A loop phenylalanine sits at the heart of this site on McbR, an HTH-type transcriptional regulator from Thermodesulfobacteriota, and several helices of an 80-residue minibinder gather around it. The effects on binding described here are plausible, but they and the structures behind them are computed, not measured.

Target sequence: MIVIRKSQNAKSLRETIYEQIRDDITFGKLYPGQRLTEATLANALKASRSPVREALRQLESEGLITFERNKGIAVSKLSLKEVDEIFDIRMVLEGYAALLTAEQSITKDDLRYLKQLNKSLQQAAQKNDVYSWLELNASFHKFFQARSGNHNLEQLISMLERRVYRYKYMSVSFPHQFSYYLEQHEKIINACEQSKPALVMERMKEHLVYVKGVIVNYLKKFPYV

Starting binder: DPEKLAAVEWDVSLAFIRGPAATIFSSDSAAEYRDLLAREFPPGSEGYRRLEDRYGDPAVIDRAIRELLDFFDEAEAERR

Computed backbone of the complex, before any changes:
């Protein structure tokens, strides 16, 4: 009879709890500034308080929650200034990742892949398929981040993206010129096709400036979010 | 209570990404978003009752919906 070891059968309970709360913050189920308690989370997750507390400490270290001395725990909430600062860092890091990816090599198969992603994005938008669109958009950008050859850069970008992703996710709930996303992606692809890494970086930065503008416009109208 | 107001505004905004309300995802028409908000969240609707169940404060809910409607009206006026 095979003895199944308790701790080796699956992810640790702490890790599972951490990932669930992280995703709930990242995709907006837990809203910015929402107050949390260990007890409420433990009840909702059918878990004891100890692994919940450990998960919360990790989320705090990543900037996804804050401890408020007399009020407990809240989902972190970013000011307009903080969003602007994070996007400034993202423009530098993601622009540089795109430069590095373009410098190392972009094959004809790679260009076909990027062009197909952009076509699939258009199709998802035409069908109002939000989740496919968000997944395909993430795949487009991950190409430039994962292929940079710099794992530490990729990790830094990922950390910053998680801090602001809920605002990007929310921003697509409002009227926007979706065709601009496709046009900006096309400009990035064209720069890759021309084998101009500095231009690839410039087009990626321009895209992030547009994304920042959409988010900032939302936050200016709803400043308590 | 600005924290509760923000929570309701956030919750209502998520409806445009999820479920039947996502049918206008690719639209750049503020008027379409305004019409959808007005249809999904009038008093007595399922959407409104969900907000009452969660937040329990009709005055805050009404204000959040009005501010979102005003936001879309302003966006439409700026486009013209």
């Amino acid at each position: 009879m095979i003895v199944i070891r308790k701790s080796q059968n699956a992810k640790s309970l702490r890790e599972t709890i951490y990932e669930q709360i992280r995703d709930d913050i990242t995709f907006g189920k837990l809203y910015p500034g929402q107050r949390l308690t260990e007890a409420t989370l433990a009840n909702a997750l059918k878990a004891s308080r100890s692994p919940v507390r450990e998960a919360l400490r990790q989320l705090e270290s990543e900037g996804l929650i804050t401890f408020e001395r007399n009020k407990g725990i809240a989902v972190s909430k970013l000011s307009l200034k903080e969003v602007d600062e994070i996007f400034d860092i993202r423009m530098v890091l993601e622009g540089y990742a795109a430069l590095l990816t373009a410098e190392q090599s972009i094959t004809k198969d790679d260009l076909r892949y990027l062009k197909q992603l952009n076509k699939s994005l258009q199709q998802a938008a035409q069908k109002n398929d939000v989740y496919s669109w968000l997944e395909l958009n993430a795949s487009f950008h991950k190409f430039f981040q994962a292929r940079s050859g710099n794992h530490n850069l990729e990790q830094l970008i990922s950390m910053l993206e998680r801090r602001v992703y809920r605002y990007k996710y929310m921003s697509v709930s409002f009227p926007h010129q979706f065709s601009y996303y496709l046009e900006q992606h096309e400009k990035i692809i064209n720069a890759c096709e021309q084998s101009k890494p500095a231009l690839v970086m410039e087009r990626m930065k321009e895209h992030l400036v547009y994304v920042k503008g959409v988010i900032v416009n939302y936050l200016k109208k709803f400043p308590y979010v | 209570d600005p924290e509760k107001l923000a929570a309701v505004e956030w919750d209502v905004s998520l409806a445009f990404i999820r479920g039947p309300a996502a049918t206008i995802f690719s639209s750049d028409s503020a008027a379409e978003y305004r019409d959808l908000l007005a249809r999904e969240f009038p008093p007595g609707s399922e959407g409104y009752r969900r907000l009452e169940d969660r937040y329990g404060d009709p005055a805050v809910i009404d204000r959040a919906i009005r501010e979102l409607l005003d936001f879309f009206d302003e966006a439409e006026a700026e486009r013209r």

That phenylalanine is target F174. Binder helix 1 runs from target Y31 past M170, the following loop meets target N128, and helix 4 covers target F174 and F222. Each candidate is made from the best design so far, called the parent sequence.

## Candidate 1: I17V/A22Y

When you put I17V/A22Y into the binder, predicted affinity falls sharply. In the parent's helix 1, I17 rests against target Y169, M170 and S173, while A22 grazes target N128 and V130. The variant cannot be placed reliably on the target, and neither mutation can be singled out from this result.

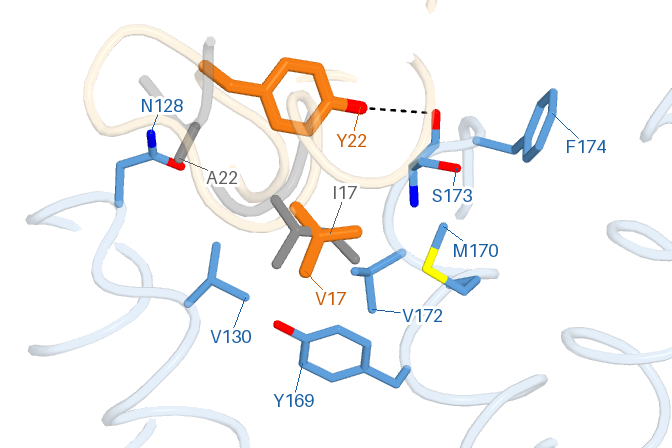
I17V/A22Y near target N128, V130, Y169 and M170, with old side chains gray, new ones orange and target residues blue. These views use one predicted model apiece and draw its polar contacts as dashes; a bond that most other predictions lack is treated as absent in the text.

## Candidate 2: F25S/R54Q

It would seem that F25S/R54Q leaves modelled affinity about where it was. Serine gives up the loop phenylalanine's packing against target A125, N128, V130, W133 and V172, and position 54 in helix 3 loses a marginal touch on target Q34. New hydrogen bonds, from binder I24 to target N128 and binder S27 to target H176, may compensate. The parent sequence stays.

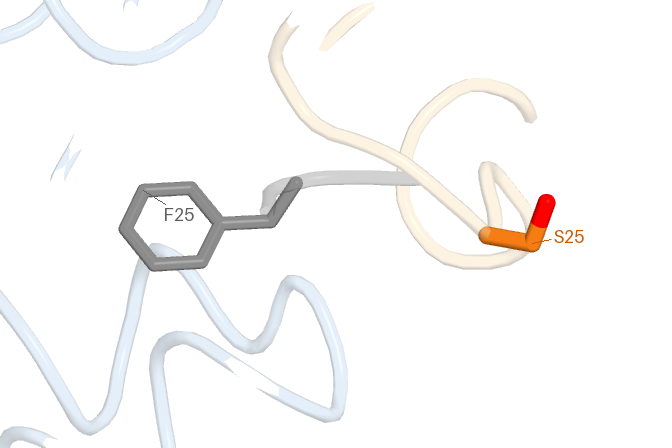
F25S, with the old binder laid onto the new pose and no target residue close enough to draw.

## Candidate 3: D11E

When D11E is introduced into the parent sequence, predicted binding holds steady. Neither acid makes a lasting target contact from this helix 1 position, so the extra methylene probably has little to act on. Binder L68 loses its contact with target F174 at no evident cost, and the mutation is not kept.

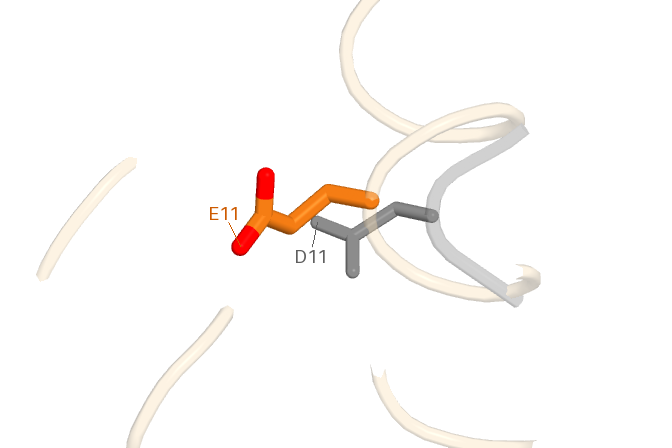
D11E, with no target residue near enough to show.

## Candidate 4: I17K

As a result of I17K, computed affinity drops. Isoleucine lies against target Y169, M170 and S173, whereas the lysine variant has no dependable bound arrangement. A likely reason is the cost of burying a charge against a largely nonpolar patch.

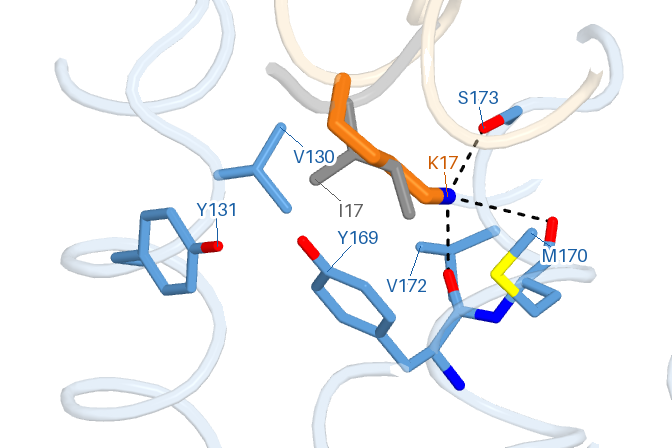
I17K beside target Y169, M170, V172 and S173.

## Candidate 5: A6G/F71Y

The predicted grip of the A6G/F71Y variant on the target tightens. In helix 1, glycine only brushes target Y224, where alanine packed, and binder L5 takes up that ring. In helix 4, tyrosine keeps the phenylalanine's contacts with target F174, K221 and F222. Either mutation could be responsible, and both enter the parent sequence.

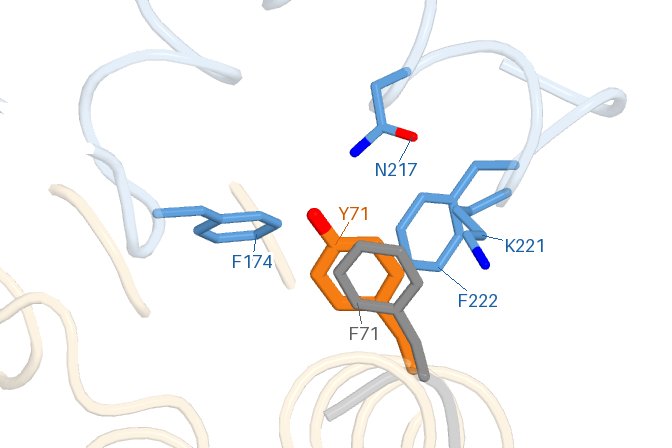
F71Y among target F174, N217, K221 and F222.

## Candidate 6: D11E

With D11E in place on the new parent, the target is predicted to be engaged about as well as without it. Position 11 again has no stable target partner before or after the change, and aspartate stays.

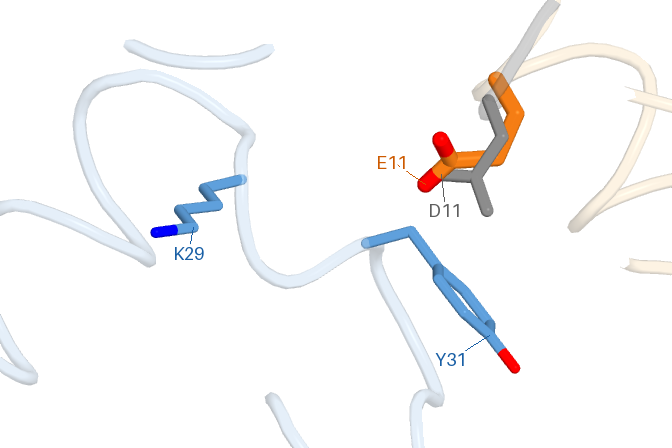
D11E with target K29 and Y31.

## Candidate 7: E67A

When you put E67A into the binder, modelled affinity rises. Both side chains merely skim target F222 from helix 4, and binder S26 loses its packing and hydrogen bond with target A125, so the contacts do not explain the gain. Alanine may help by favoring the helix or by removing a charge beside an aromatic ring. It is carried forward.

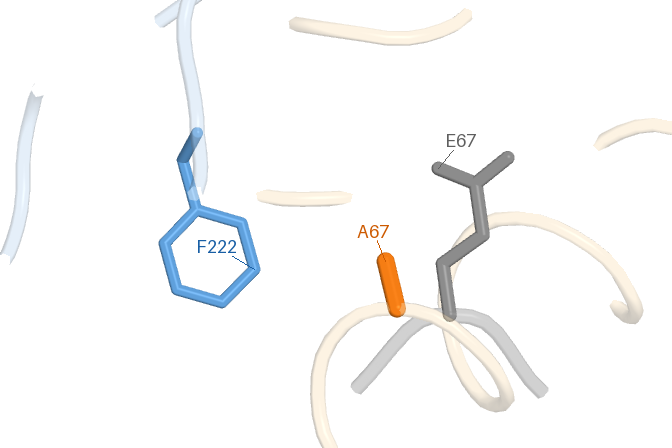
E67A next to target F222.

## Candidate 8: A7N

It would seem that A7N leaves predicted affinity lower. Asparagine still lies against target Y31, but elsewhere on helix 1, binder E3 loses its salt bridge to target R35 and binder L14 comes off target M170. The larger, polar side chain may nudge a helix that alanine lets sit close.

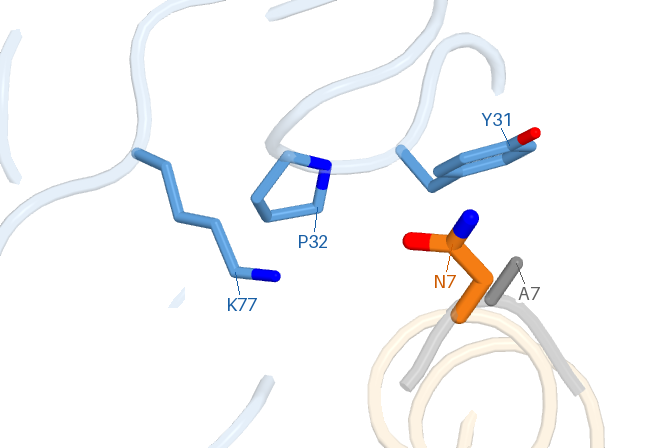
A7N with target Y31, P32 and K77.

## Candidate 9: A22V/F25T

When A22V/F25T is introduced into the parent sequence, computed binding declines steeply. Position 22 still just grazes target N128. Threonine, however, keeps none of the contacts that F25 makes with a pocket including target A125, V130, W133 and F178, and binder W10 loses its hydrogen bond to target G28. Since serine at 25 was tolerated, ring loss alone is an incomplete explanation. Beta branching at either mutated position may contribute.

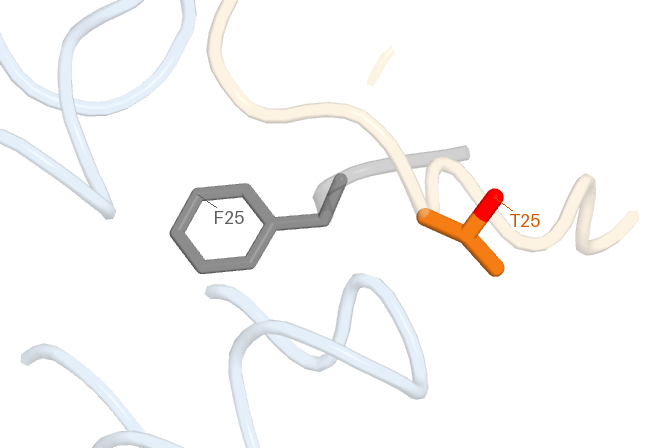
F25T, with the old binder laid onto the new pose and no target residue within drawing range.

## Candidate 10: S13Q

As a result of S13Q, predicted affinity is gained. In the current parent, this helix 1 serine packs only against target M170. Glutamine keeps that contact, reaches target F174, Y218 and F222, and hydrogen bonds to Y218. Its length appears to fill space among the rings while its amide finds a polar partner, outweighing the lost contact between binder E9 and target F222. S13Q joins the parent sequence.

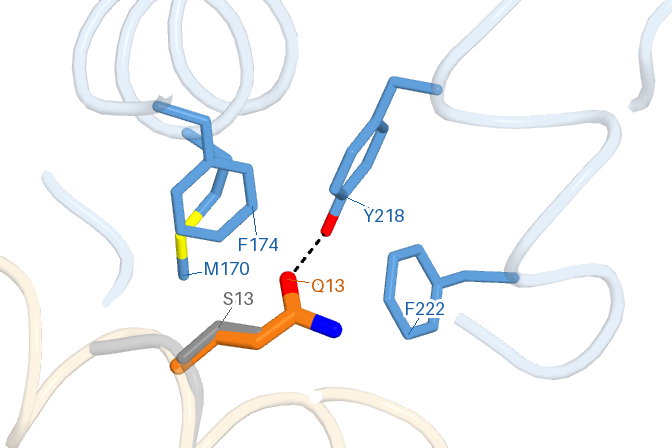
S13Q among target M170, F174, Y218 and F222.

## Candidate 11: S27H

The modelled grip of the S27H variant loosens greatly. The loop serine lightly touches target P175 and H176, while histidine finds no steady partner. Binder F25 also loses its backbone hydrogen bond to target N128, and binder W10 and Q13 shed some packing. This suggests that a bulky ring here disturbs how the loop seats.

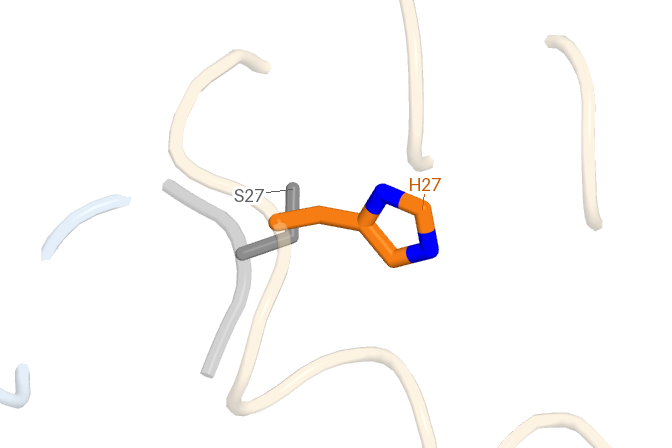
S27H, with no target residue close enough to appear.

## Candidate 12: I17V

With I17V in place, the target is expected to be engaged about as well as by the parent sequence. Valine preserves the contacts with target Y169, M170, S173 and F174, so a slightly smaller hydrophobe seems sufficient, though isoleucine is retained. This casts suspicion on A22Y in candidate 1, although the parent was different there.

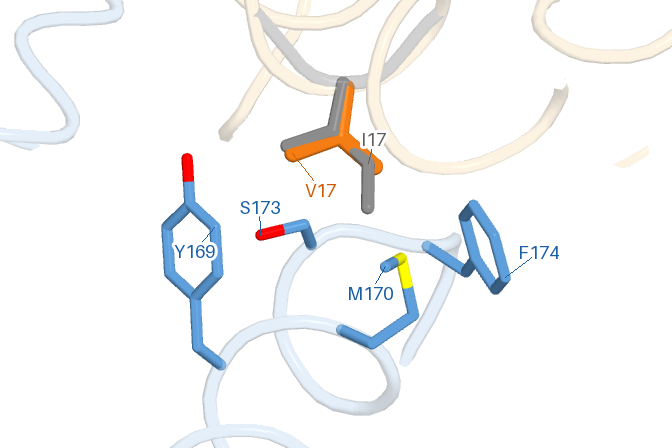
I17V against target Y169, M170, S173 and F174.

## Candidate 13: A22Y/T23S

When you put A22Y/T23S into the binder, computed affinity falls a long way. Tyrosine gains no lasting contact where alanine brushed target N128, and the hydrogen bonds from binder positions 23, 25 and 26 to that asparagine all disappear. Bulk at the end of helix 1 may displace the loop, which would fit candidate 1, but T23S could share the blame.

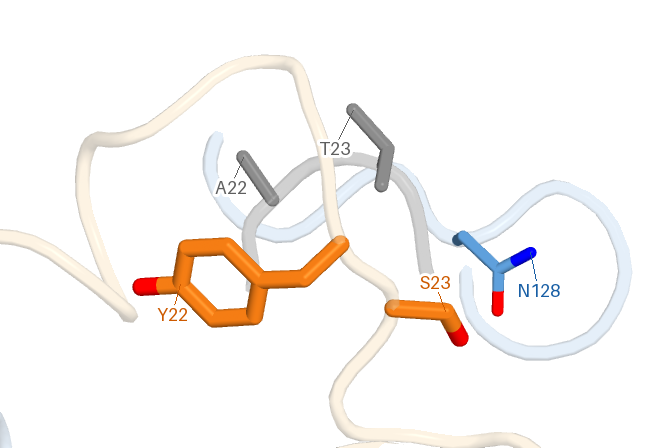
A22Y/T23S near target N128, with the old binder laid onto the new pose.

## Candidate 14: Q13R/I17V

It would seem that Q13R/I17V leaves predicted affinity much lower. Arginine still hydrogen bonds to target Y218 but loses target F222. Valine keeps target Y169 while trading M170, S173 and F174 for V172. Because I17V alone was neutral on this parent, arginine or the pairing is implicated, perhaps because a long, charged side chain fits poorly among the rings.

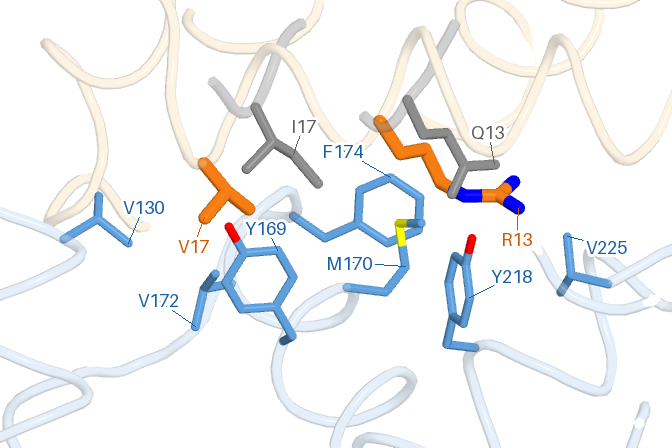
Q13R/I17V with target Y169, M170, V172, F174 and Y218.

## Candidate 15: S27V/A75D

When S27V/A75D is introduced into the parent sequence, modelled binding declines severely. Valine loses serine's light touch on target H176 and only skims target P175, as does the aspartate at a position that had no steady contact. Target N128 loses its hydrogen bond with binder T23 and its packing with binder F25. The resemblance to S27H hints at a disturbed loop, although A75D cannot be cleared.

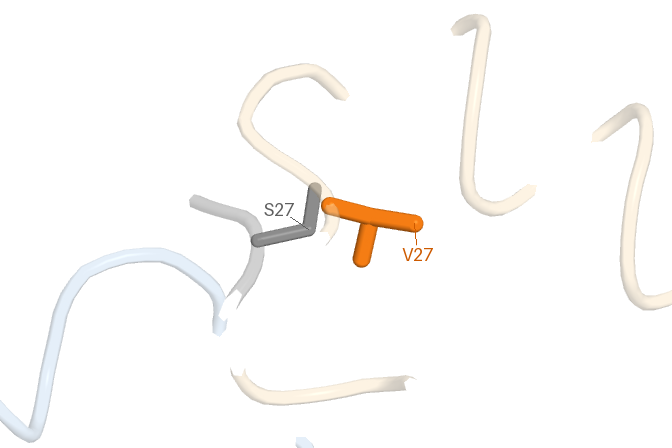
S27V, with no target residue near enough to draw.

## Candidate 16: F25V/Y71R

As a result of F25V/Y71R, a great deal of predicted affinity is lost. In the parent, F25 occupies the pocket around target V130 and W133, and Y71 lies on target F174, K221 and F222. Removing both rings plausibly weakens separate patches at once, but the variant yields no trustworthy bound structure and the effects cannot be separated.

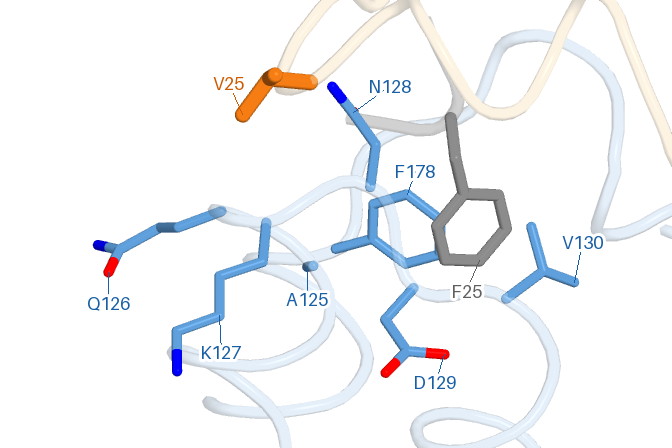
F25V near target A125, N128, V130 and F178, with the variant laid onto the earlier design's pose.

## What the target wants

The best design is candidate 10, which carries A6G/S13Q/E67A/F71Y and is predicted to bind far better than the starting binder.

Final sequence: DPEKLGAVEWDVQLAFIRGPAATIFSSDSAAEYRDLLAREFPPGSEGYRRLEDRYGDPAVIDRAIRALLDYFDEAEAERR

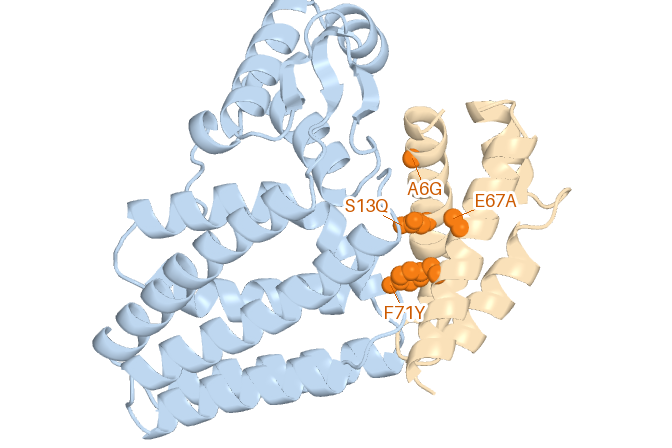
The whole final complex, with the target pale blue, the binder pale orange and the side chains that differ from the start as orange spheres.

The predictions favor a closely seated helix 1, with a small A7 against target Y31, glutamine at 13 reaching target Y218, and isoleucine or valine at 17 on target Y169 and M170. Binder W10 spans target G28, Y31, R166 and M170, and binder E3 pairs with target R35, though neither was varied.

Around target F174, the modelled interface is mostly aromatic and nonpolar, supplied by binder Y33, L68, Y71 and F72. Alanine is favored over glutamate at binder position 67, and G6 and Y71 are supported only as a pair. At the binder loop, the predictions favor keeping the hydrogen bonds from T23, F25 and S26 to target N128. Binder F25 fills the neighboring pocket, although a serine variant with rearranged hydrogen bonds fares about as well.

On the binder, the predictions argue against lysine at 17, asparagine at 7 and histidine at 27. Less certainly, because the evidence comes from paired mutations, they also disfavor arginine at 13 or 71, larger residues at 22, and beta-branched residues at 25 or 27.